Student: The target is a four helix bundle protein from Flavobacteriaceae. Its site is a helical face and neighboring loops, mixing basic and hydrophobic side chains.

Target sequence: MRNFRKLDIWNEARFLAKEVYLVSSKLPSSEQFGLISQINRCVISIPANIAEGSAKDSQKDFIRFLQISLGSAFELESHLILCIELNFFNENDLNLTIDKVQVLQKRISALIKYNQNSTLTL

Starting nanobody: QVQLQESGGGLVQAGGSLRLSCAASGRVGLSFGRGWYRQAPGKERELVATITYDDRTKYADSVRGRFTIARDNAKNTVYLQMNSLNPEDTAVYYCNAVTSDYYSDELYNYWGQGTQVTVSS

Predicted structure:
Amino acid sequence: MRNFRKLDIWNEARFLAKEVYLVSSKLPSSEQFGLISQINRCVISIPANIAEGSAKDSQKDFIRFLQISLGSAFELESHLILCIELNFFNENDLNLTIDKVQVLQKRISALIKYNQNSTLTL
Amino acid sequence: QVQLQESGGGLVQAGGSLRLSCAASGRVGLSFGRGWYRQAPGKERELVATITYDDRTKYADSVRGRFTIARDNAKNTVYLQMNSLNPEDTAVYYCNAVTSDYYSDELYNYWGQGTQVTVSS
Repeated sequence: MRNFRKLDIWNEARFLAKEVYLVSSKLPSSEQFGLISQINRCVISIPANIAEGSAKDSQKDFIRFLQISLGSAFELESHLILCIELNFFNENDLNLTIDKVQVLQKRISALIKYNQNSTLTL
Repeated sequence: QVQLQESGGGLVQAGGSLRLSCAASGRVGLSFGRGWYRQAPGKERELVATITYDDRTKYADSVRGRFTIARDNAKNTVYLQMNSLNPEDTAVYYCNAVTSDYYSDELYNYWGQGTQVTVSS
């Protein structure tokens, strides 16, 4: 088993979740079961799947859960872009948050690539 | 961006011990693992030991039980403790780091210059 608390991507994901909850709290209450609910669900799923994957014995299962986490990070970006398109936020309100989501996507992808390549020769 | 410096090599009698060190400097980014490789004369470079970001270790069968990899995060340094050395351990030992840039998912391998280990009978 892996110690997910030592993973930078898990720590980044939990800080991002705090920031995104603040963003979603500014949406109109009419979105409580729409965008608020969807955003909060996917941003919680990012660190949750990293942690769940870390409990798996196999590297293949760890990679599978990292891929699920990456998918949630892409979903989050899509919802944040929709918030701008629907005029709930200006682009300047969310561009730094979207940048952080995109960086986290790259860092999760890098860990997936590392685990696909690093142990095959022993 | 990352520079690796090995030290601790030298001449030792069979049955002896050496401790290799590998200090890392520069901007590391996201670090995934560190390792030791060796290359004996006329042989291909081979993996000796690795240690991951979460302290999981792997060893080549030829060194299992005799060599130990460890790291000191405060010094950004990885060690290879080599016990019960035999002449077949004679090689140039290289340290390695696998990293990525902050804004990219590209993986990079960094290598040190190598340190000679010679085990006499």

Tutor: Every structure and outcome here is a computational prediction, with no assay behind it. Numbering runs sequentially along each chain, without an antibody scheme.

Student: In the binder's CDR3 loop, Tyr102 lies against target Val103 and Arg107, Ser104 grazes target Lys106, and Asp105 hydrogen-bonds to target Ser109 and salt-bridges target Lys113. Tighter or looser binding after Y102N, S104T and D105Y?

Tutor: Far looser, in the prediction. This variant has no reliable pose. Losing Asp105's polar bonds may matter, but no replacement is isolated.

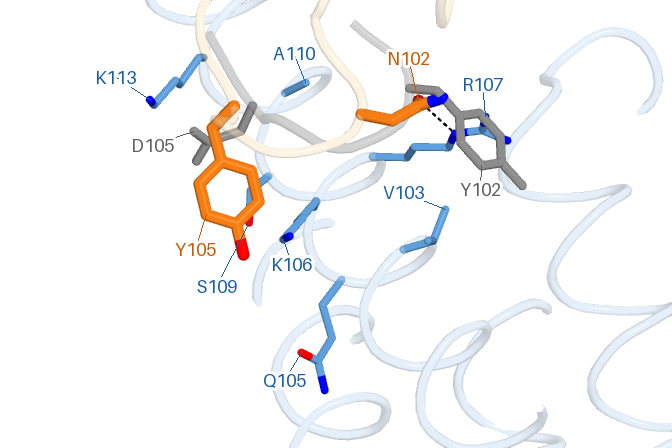
D105Y and Y102N, old side chains gray and new ones orange, with target Val103, Arg107, Ser109 and Lys113 in blue. Here and below, any dashes link polar atoms that lie close in one sampled model; the text goes by what most predictions agree on, which may be fewer bonds.

Student: Binder Asp54 in CDR2 brushes target Arg2, Asn3 and Lys6, and Ser100 in CDR3 grazes target Ala110. Tell me plainly whether D54V with S100R helps or harms binding.

Tutor: It greatly harms predicted binding, and the pose is uncertain. Added net positive charge may suit this basic site poorly.

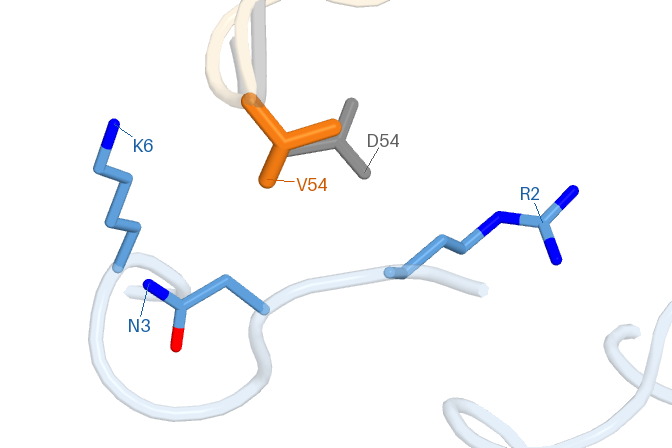
D54V, laid onto the earlier design's pose, near target Arg2, Asn3 and Lys6.

Student: Binder Phe32 in CDR1 covers target Ala110, Leu111 and Tyr114. What's F32I likely to do to binding?

Tutor: Likely diminish it. No dependable pose emerges, but isoleucine may cover this hydrophobic patch less well than a ring.

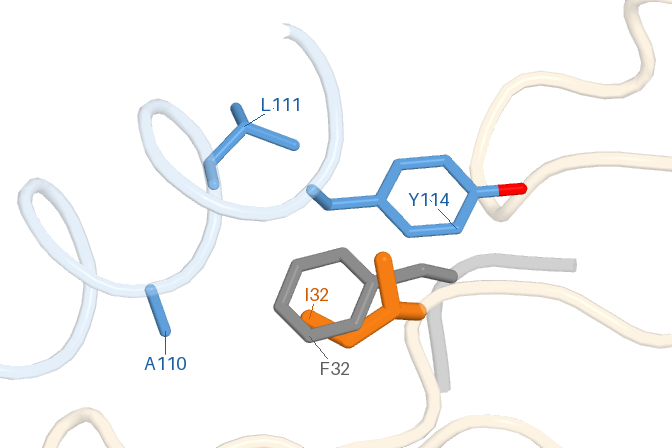
F32I beside target Ala110, Leu111 and Tyr114.

Student: Near Phe32, binder Leu30 touches target Asp8 and Arg107, and CDR2's Tyr53 meets target Leu7, Leu111 and Tyr114. Is the L30Y, F32Y, Y53V variant predicted to strengthen or weaken binding?

Tutor: Predicted to strengthen it, making this the best design so far. Tyr30 rests on target Arg107, Tyr32 keeps the hydrophobic patch, and Val53 makes only glancing contact. Binder Asp54 now reaches target Leu7, perhaps given room by valine. The credit can't be divided here.

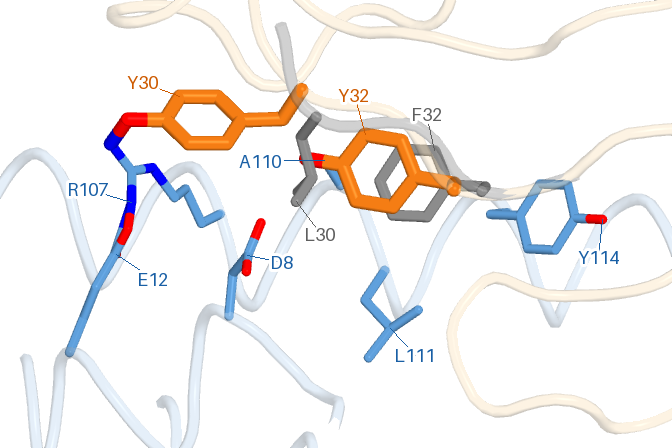
F32Y and L30Y with target Asp8, Arg107, Leu111 and Tyr114.

Student: In that design, CDR2's Thr52 touches target Tyr114, and Asp105 still bonds to target Ser109 and Lys113. Does T52E with D105I improve binding, or is it a liability?

Tutor: It's a predicted liability. Glu52 only skims target Tyr114. Ile105 touches target Lys106 and Ala110 but cannot make aspartate's polar bonds, a plausible cost.

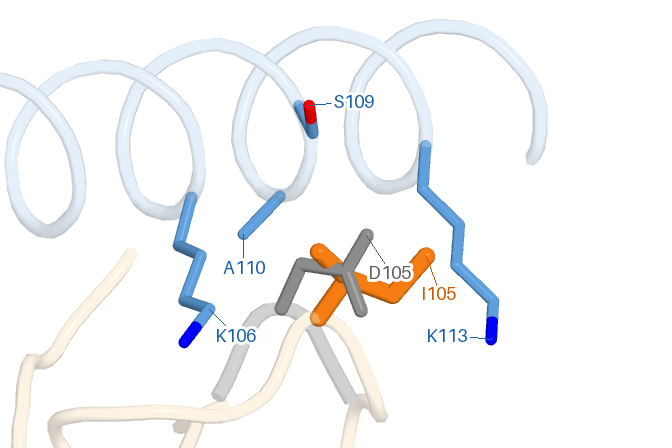
D105I with target Lys106, Ser109, Ala110 and Lys113.

Student: Binder Asp54 touches target Leu7 and salt-bridges target Arg2. Tighter or looser after D54V alone?

Tutor: Looser, as modelled. Val54 gains contact with target Ser54 and Phe62, but its salt bridge disappears, as does binder Asp55's with target Lys6. Charge pairing seems more valuable here than added packing.

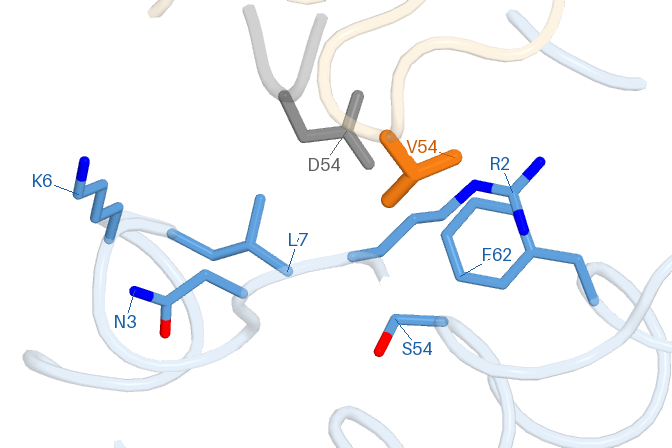
D54V among target Arg2, Leu7, Ser54 and Phe62.

Student: Binder Tyr102 leans on target Arg107. Tell me plainly whether Y102R helps or harms.

Tutor: It helps predicted binding and is carried forward. Arg102 touches target Val103 and salt-bridges target Asp99, so its long, positive side chain probably suits this acidic edge.

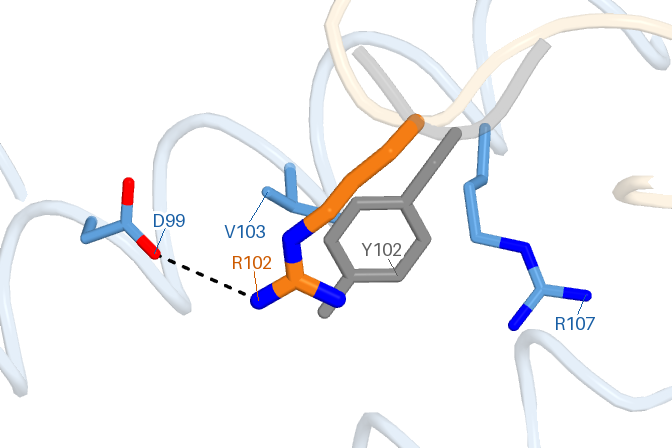
Y102R with target Asp99, Val103 and Arg107.

Student: Binder Gly33 grazes target Tyr114; in CDR2, Arg56 presses against target Arg2 and Tyr59 brushes target Leu122. What are G33P, R56Q and Y59I likely to do to binding?

Tutor: Likely diminish it sharply. Pro33 meets target Tyr114, Gln56 hydrogen-bonds to target Met1's backbone, and Ile59 has no lasting contact. Binder Tyr30 and Tyr32 lose packing, so proline may distort CDR1, though it isn't tested alone.

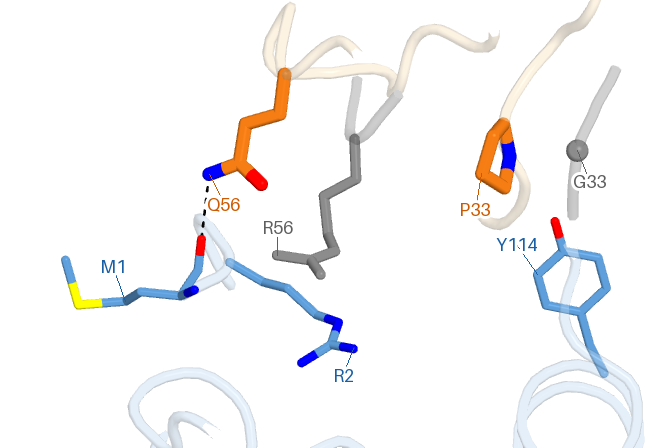
R56Q and G33P with target Met1, Arg2 and Tyr114.

Student: Binder Tyr30 touches target Arg107, Tyr32 covers the hydrophobic patch, and Asp55 pairs with target Lys6. Is the Y30L, Y32I, D55Y variant predicted to strengthen or weaken binding?

Tutor: Predicted to weaken it. Leu30 scarcely reaches target Arg107, Ile32 loses target Leu111, and Tyr55 trades the salt bridge for contact with target Asn3. Thinner packing and lost charge pairing could both contribute.

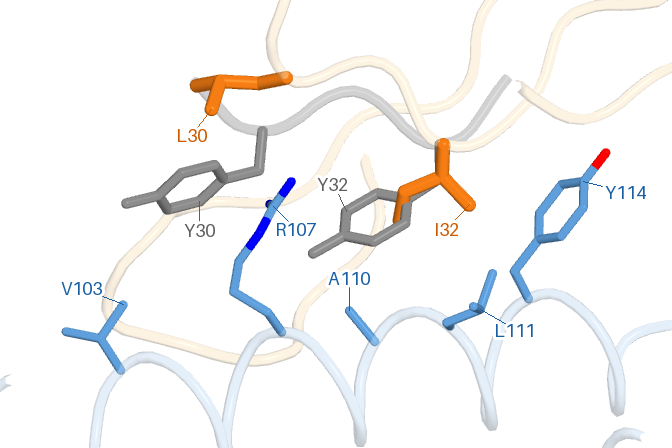
Y32I and Y30L with target Arg107, Ala110, Leu111 and Tyr114.

Student: Binder Thr52 now just grazes target Tyr114, and Arg56 adjoins the likewise positive target Arg2. Does T52A with R56K improve binding, or is it a liability?

Tutor: It improves computed binding, giving the best design so far. Both positions keep similar contacts, so they don't explain the gain. Nearby, binder Asp54 gains a backbone hydrogen bond with target Asn3, and Asp55 settles against target Lys6, suggesting a better seated CDR2.

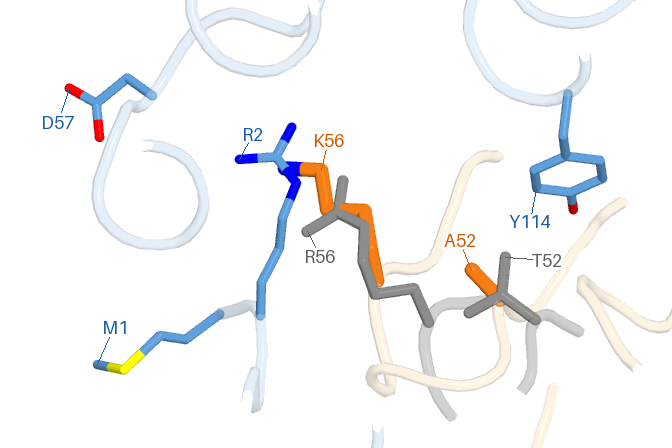
R56K and T52A with target Arg2 and Tyr114.

Student: Binder Val53 brushes target Lys6 and Leu7, while CDR3's Glu106 has no stable partner. Tighter or looser after V53Y and E106D?

Tutor: Looser, by prediction. Tyr53 reaches target Leu7, Phe62, Leu111, Tyr114 and Asn115, and Asp106 salt-bridges target Lys113. However, binder Asp54 loses its hold on target Asn3 and Leu7, and Tyr32 its hydrogen bond to target Arg107. The ring may displace its neighbors.

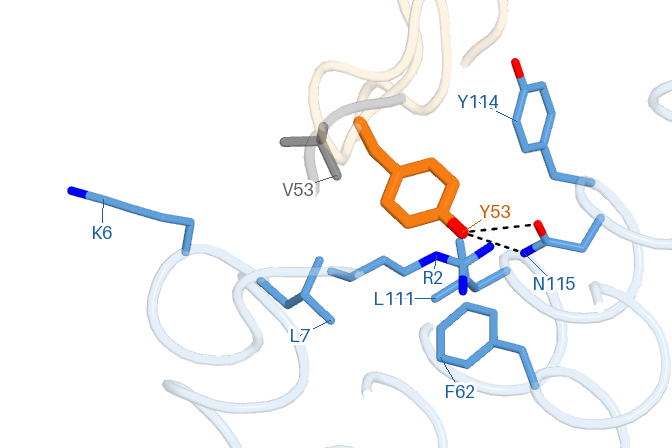
V53Y with target Leu7, Phe62, Tyr114 and Asn115.

Student: Tell me plainly whether V53Y alone, replacing that lightly touching valine, helps or harms.

Tutor: It harms predicted binding. Tyr53 hydrogen-bonds to target Arg2 and Asn115, but the pose shifts and the same neighboring contacts vanish. Bulk here apparently costs more than it gains.

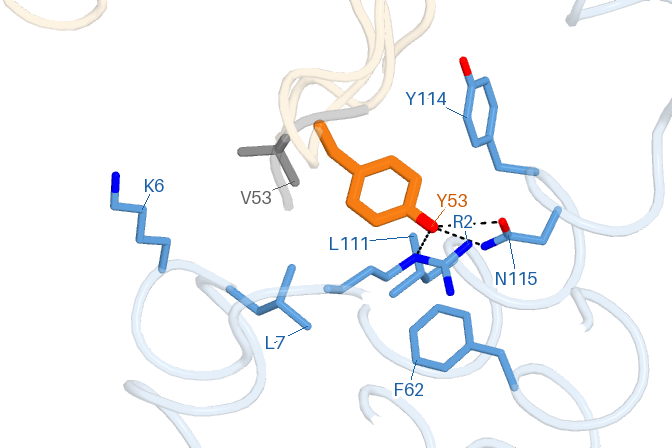
V53Y with target Arg2, Leu7 and Asn115.

Student: Binder Ser100 hydrogen-bonds to target Arg107. What's S100A together with V53Y likely to do to binding?

Tutor: Likely diminish it greatly. Tyr53 behaves much as before, and Ala100 merely grazes target Ala110. The steeper drop suggests that serine's hydroxyl matters.

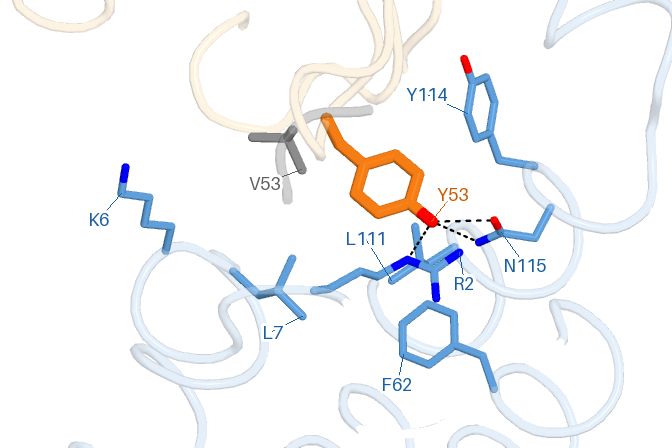
V53Y with target Arg2, Phe62, Leu111 and Asn115.

Student: Neither binder Ser31 in CDR1 nor Glu106 consistently touches the target. Is the S31I, E106D variant predicted to strengthen or weaken binding?

Tutor: Predicted to weaken it. Ile31 finds no steady partner and Asp106 only brushes target Lys113. The contacts leave this loss unexplained.

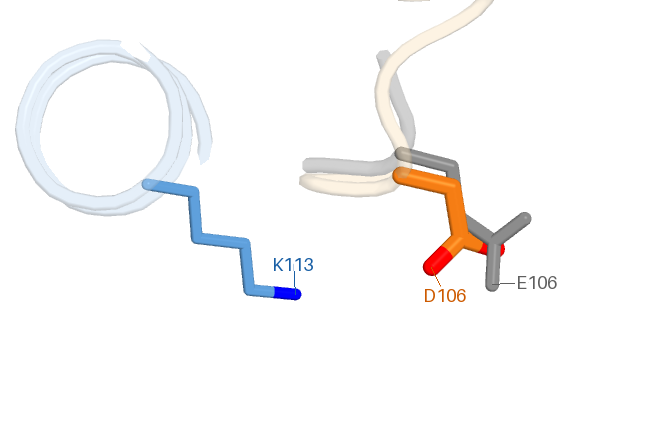
E106D near target Lys113.

Student: Binder Tyr32 covers the hydrophobic patch, Asp54 holds target Arg2, Asn3 and Leu7, and Asp55 pairs with target Lys6. Do Y32V, D54W and D55Y improve binding, or are they a liability?

Tutor: A large predicted liability. Trp54 spreads onto target Phe62, Leu111 and Tyr114, but Val32 loses target Arg107 and Ala110, and Tyr55 lacks lasting contact. Extra hydrophobic surface probably can't repay the lost ring and acids.

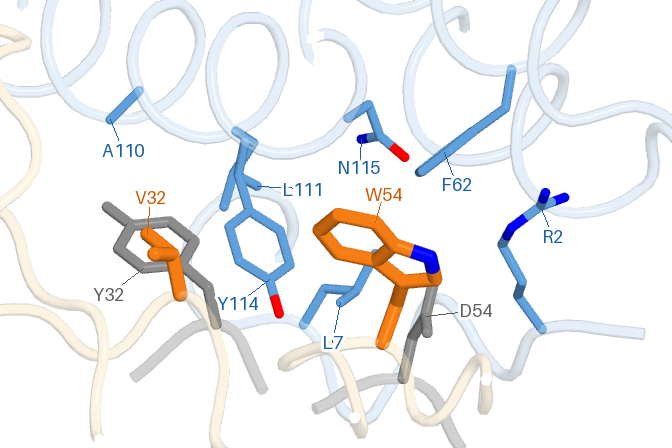
D54W and Y32V with target Phe62, Ala110, Leu111 and Tyr114.

Student: Binder Tyr30 and Ser100 engage target Arg107, and binder Tyr103 rests on target Val103. Tighter or looser after Y30N, S100W and Y103L?

Tutor: Far looser, as computed. Asn30 hardly touches, Leu103 loses steady contact, and Trp100 lies against target Lys106, Arg107 and Ala110 without serine's hydrogen bond. Binder Asp105 also loses target Ser109, perhaps through crowding in CDR3.

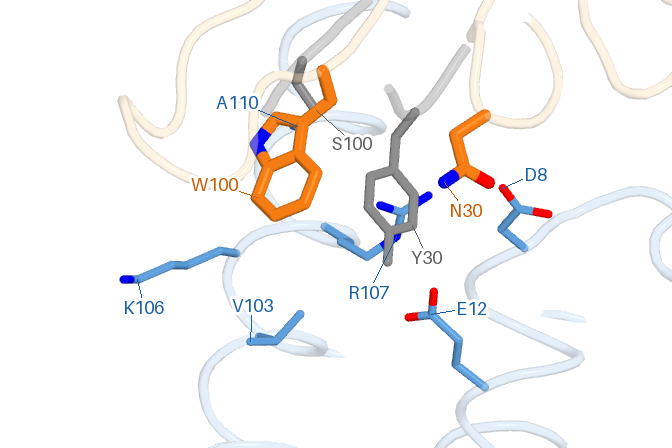
S100W and Y30N with target Lys106, Arg107 and Ala110.

Student: Binder Tyr30 lies along target Arg107. Tell me plainly whether Y30V helps or harms.

Tutor: Neither, really; predicted binding stays about the same, and Tyr30 is retained. Val30 still touches that arginine, although binder Tyr32 loses its hydrogen bond to it. A ring seems optional at position 30.

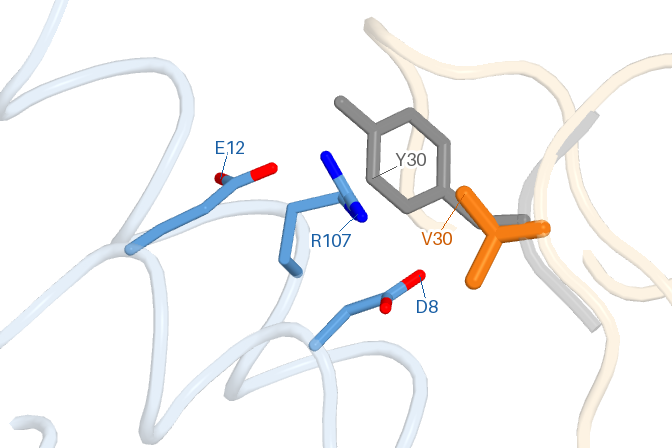
Y30V with target Asp8, Glu12 and Arg107.

Student: Binder Tyr32 bonds to target Arg107 and covers target Ala110, Leu111 and Tyr114. What's Y32D likely to do to binding?

Tutor: Likely diminish it. Asp32 keeps only target Tyr114. A short, charged side chain is presumably a poor cover for a hydrophobic patch.

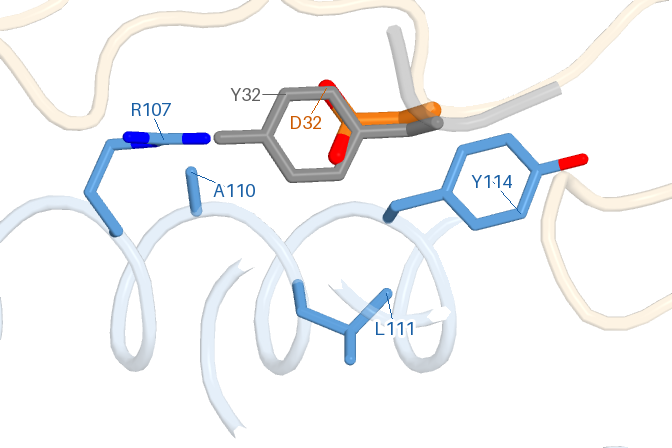
Y32D with target Arg107, Ala110, Leu111 and Tyr114.

Student: Which design is best overall?

Tutor: The one carrying L30Y, F32Y, T52A, Y53V, R56K and Y102R. It is predicted to bind far better than the start, with a confidently modelled interface.

Final sequence: QVQLQESGGGLVQAGGSLRLSCAASGRVGYSYGRGWYRQAPGKERELVATIAVDDKTKYADSVRGRFTIARDNAKNTVYLQMNSLNPEDTAVYYCNAVTSDRYSDELYNYWGQGTQVTVSS

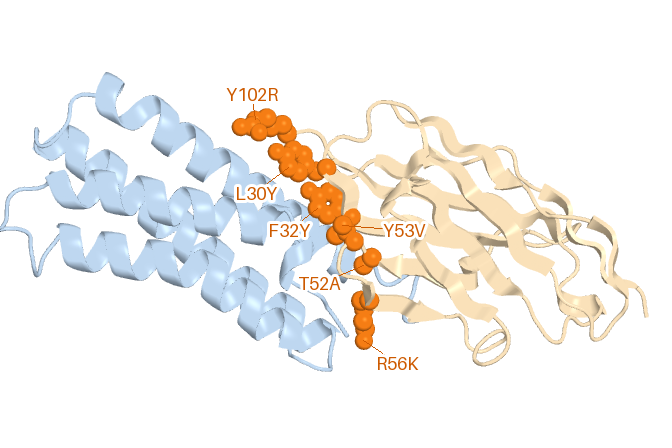
The final complex, target pale blue and binder pale orange, with side chains that differ from the start as orange spheres.

Student: So what does this target want from a binder?

Tutor: The predictions favor an aromatic ring at binder position 32 over target Ala110, Leu111 and Tyr114, with binder Val98 and Leu107 also against that tyrosine. Around this core, they favor aspartates at binder positions 54, 55 and 105, near target Arg2, Lys6 and Lys113, and a small hydrogen-bonding serine at 100 facing target Arg107.

Arginine is preferred to tyrosine at binder position 102, although its salt bridge to target Asp99 is absent from the final model. Binder Ala52 and Lys56 are supported only as a pair, and position 30 accepts tyrosine or valine.

The predictions argue against removing those aspartates, shrinking binder position 32, or putting bulk at 53 and probably 100. A larger side chain can gain contacts of its own while costing its neighbors theirs.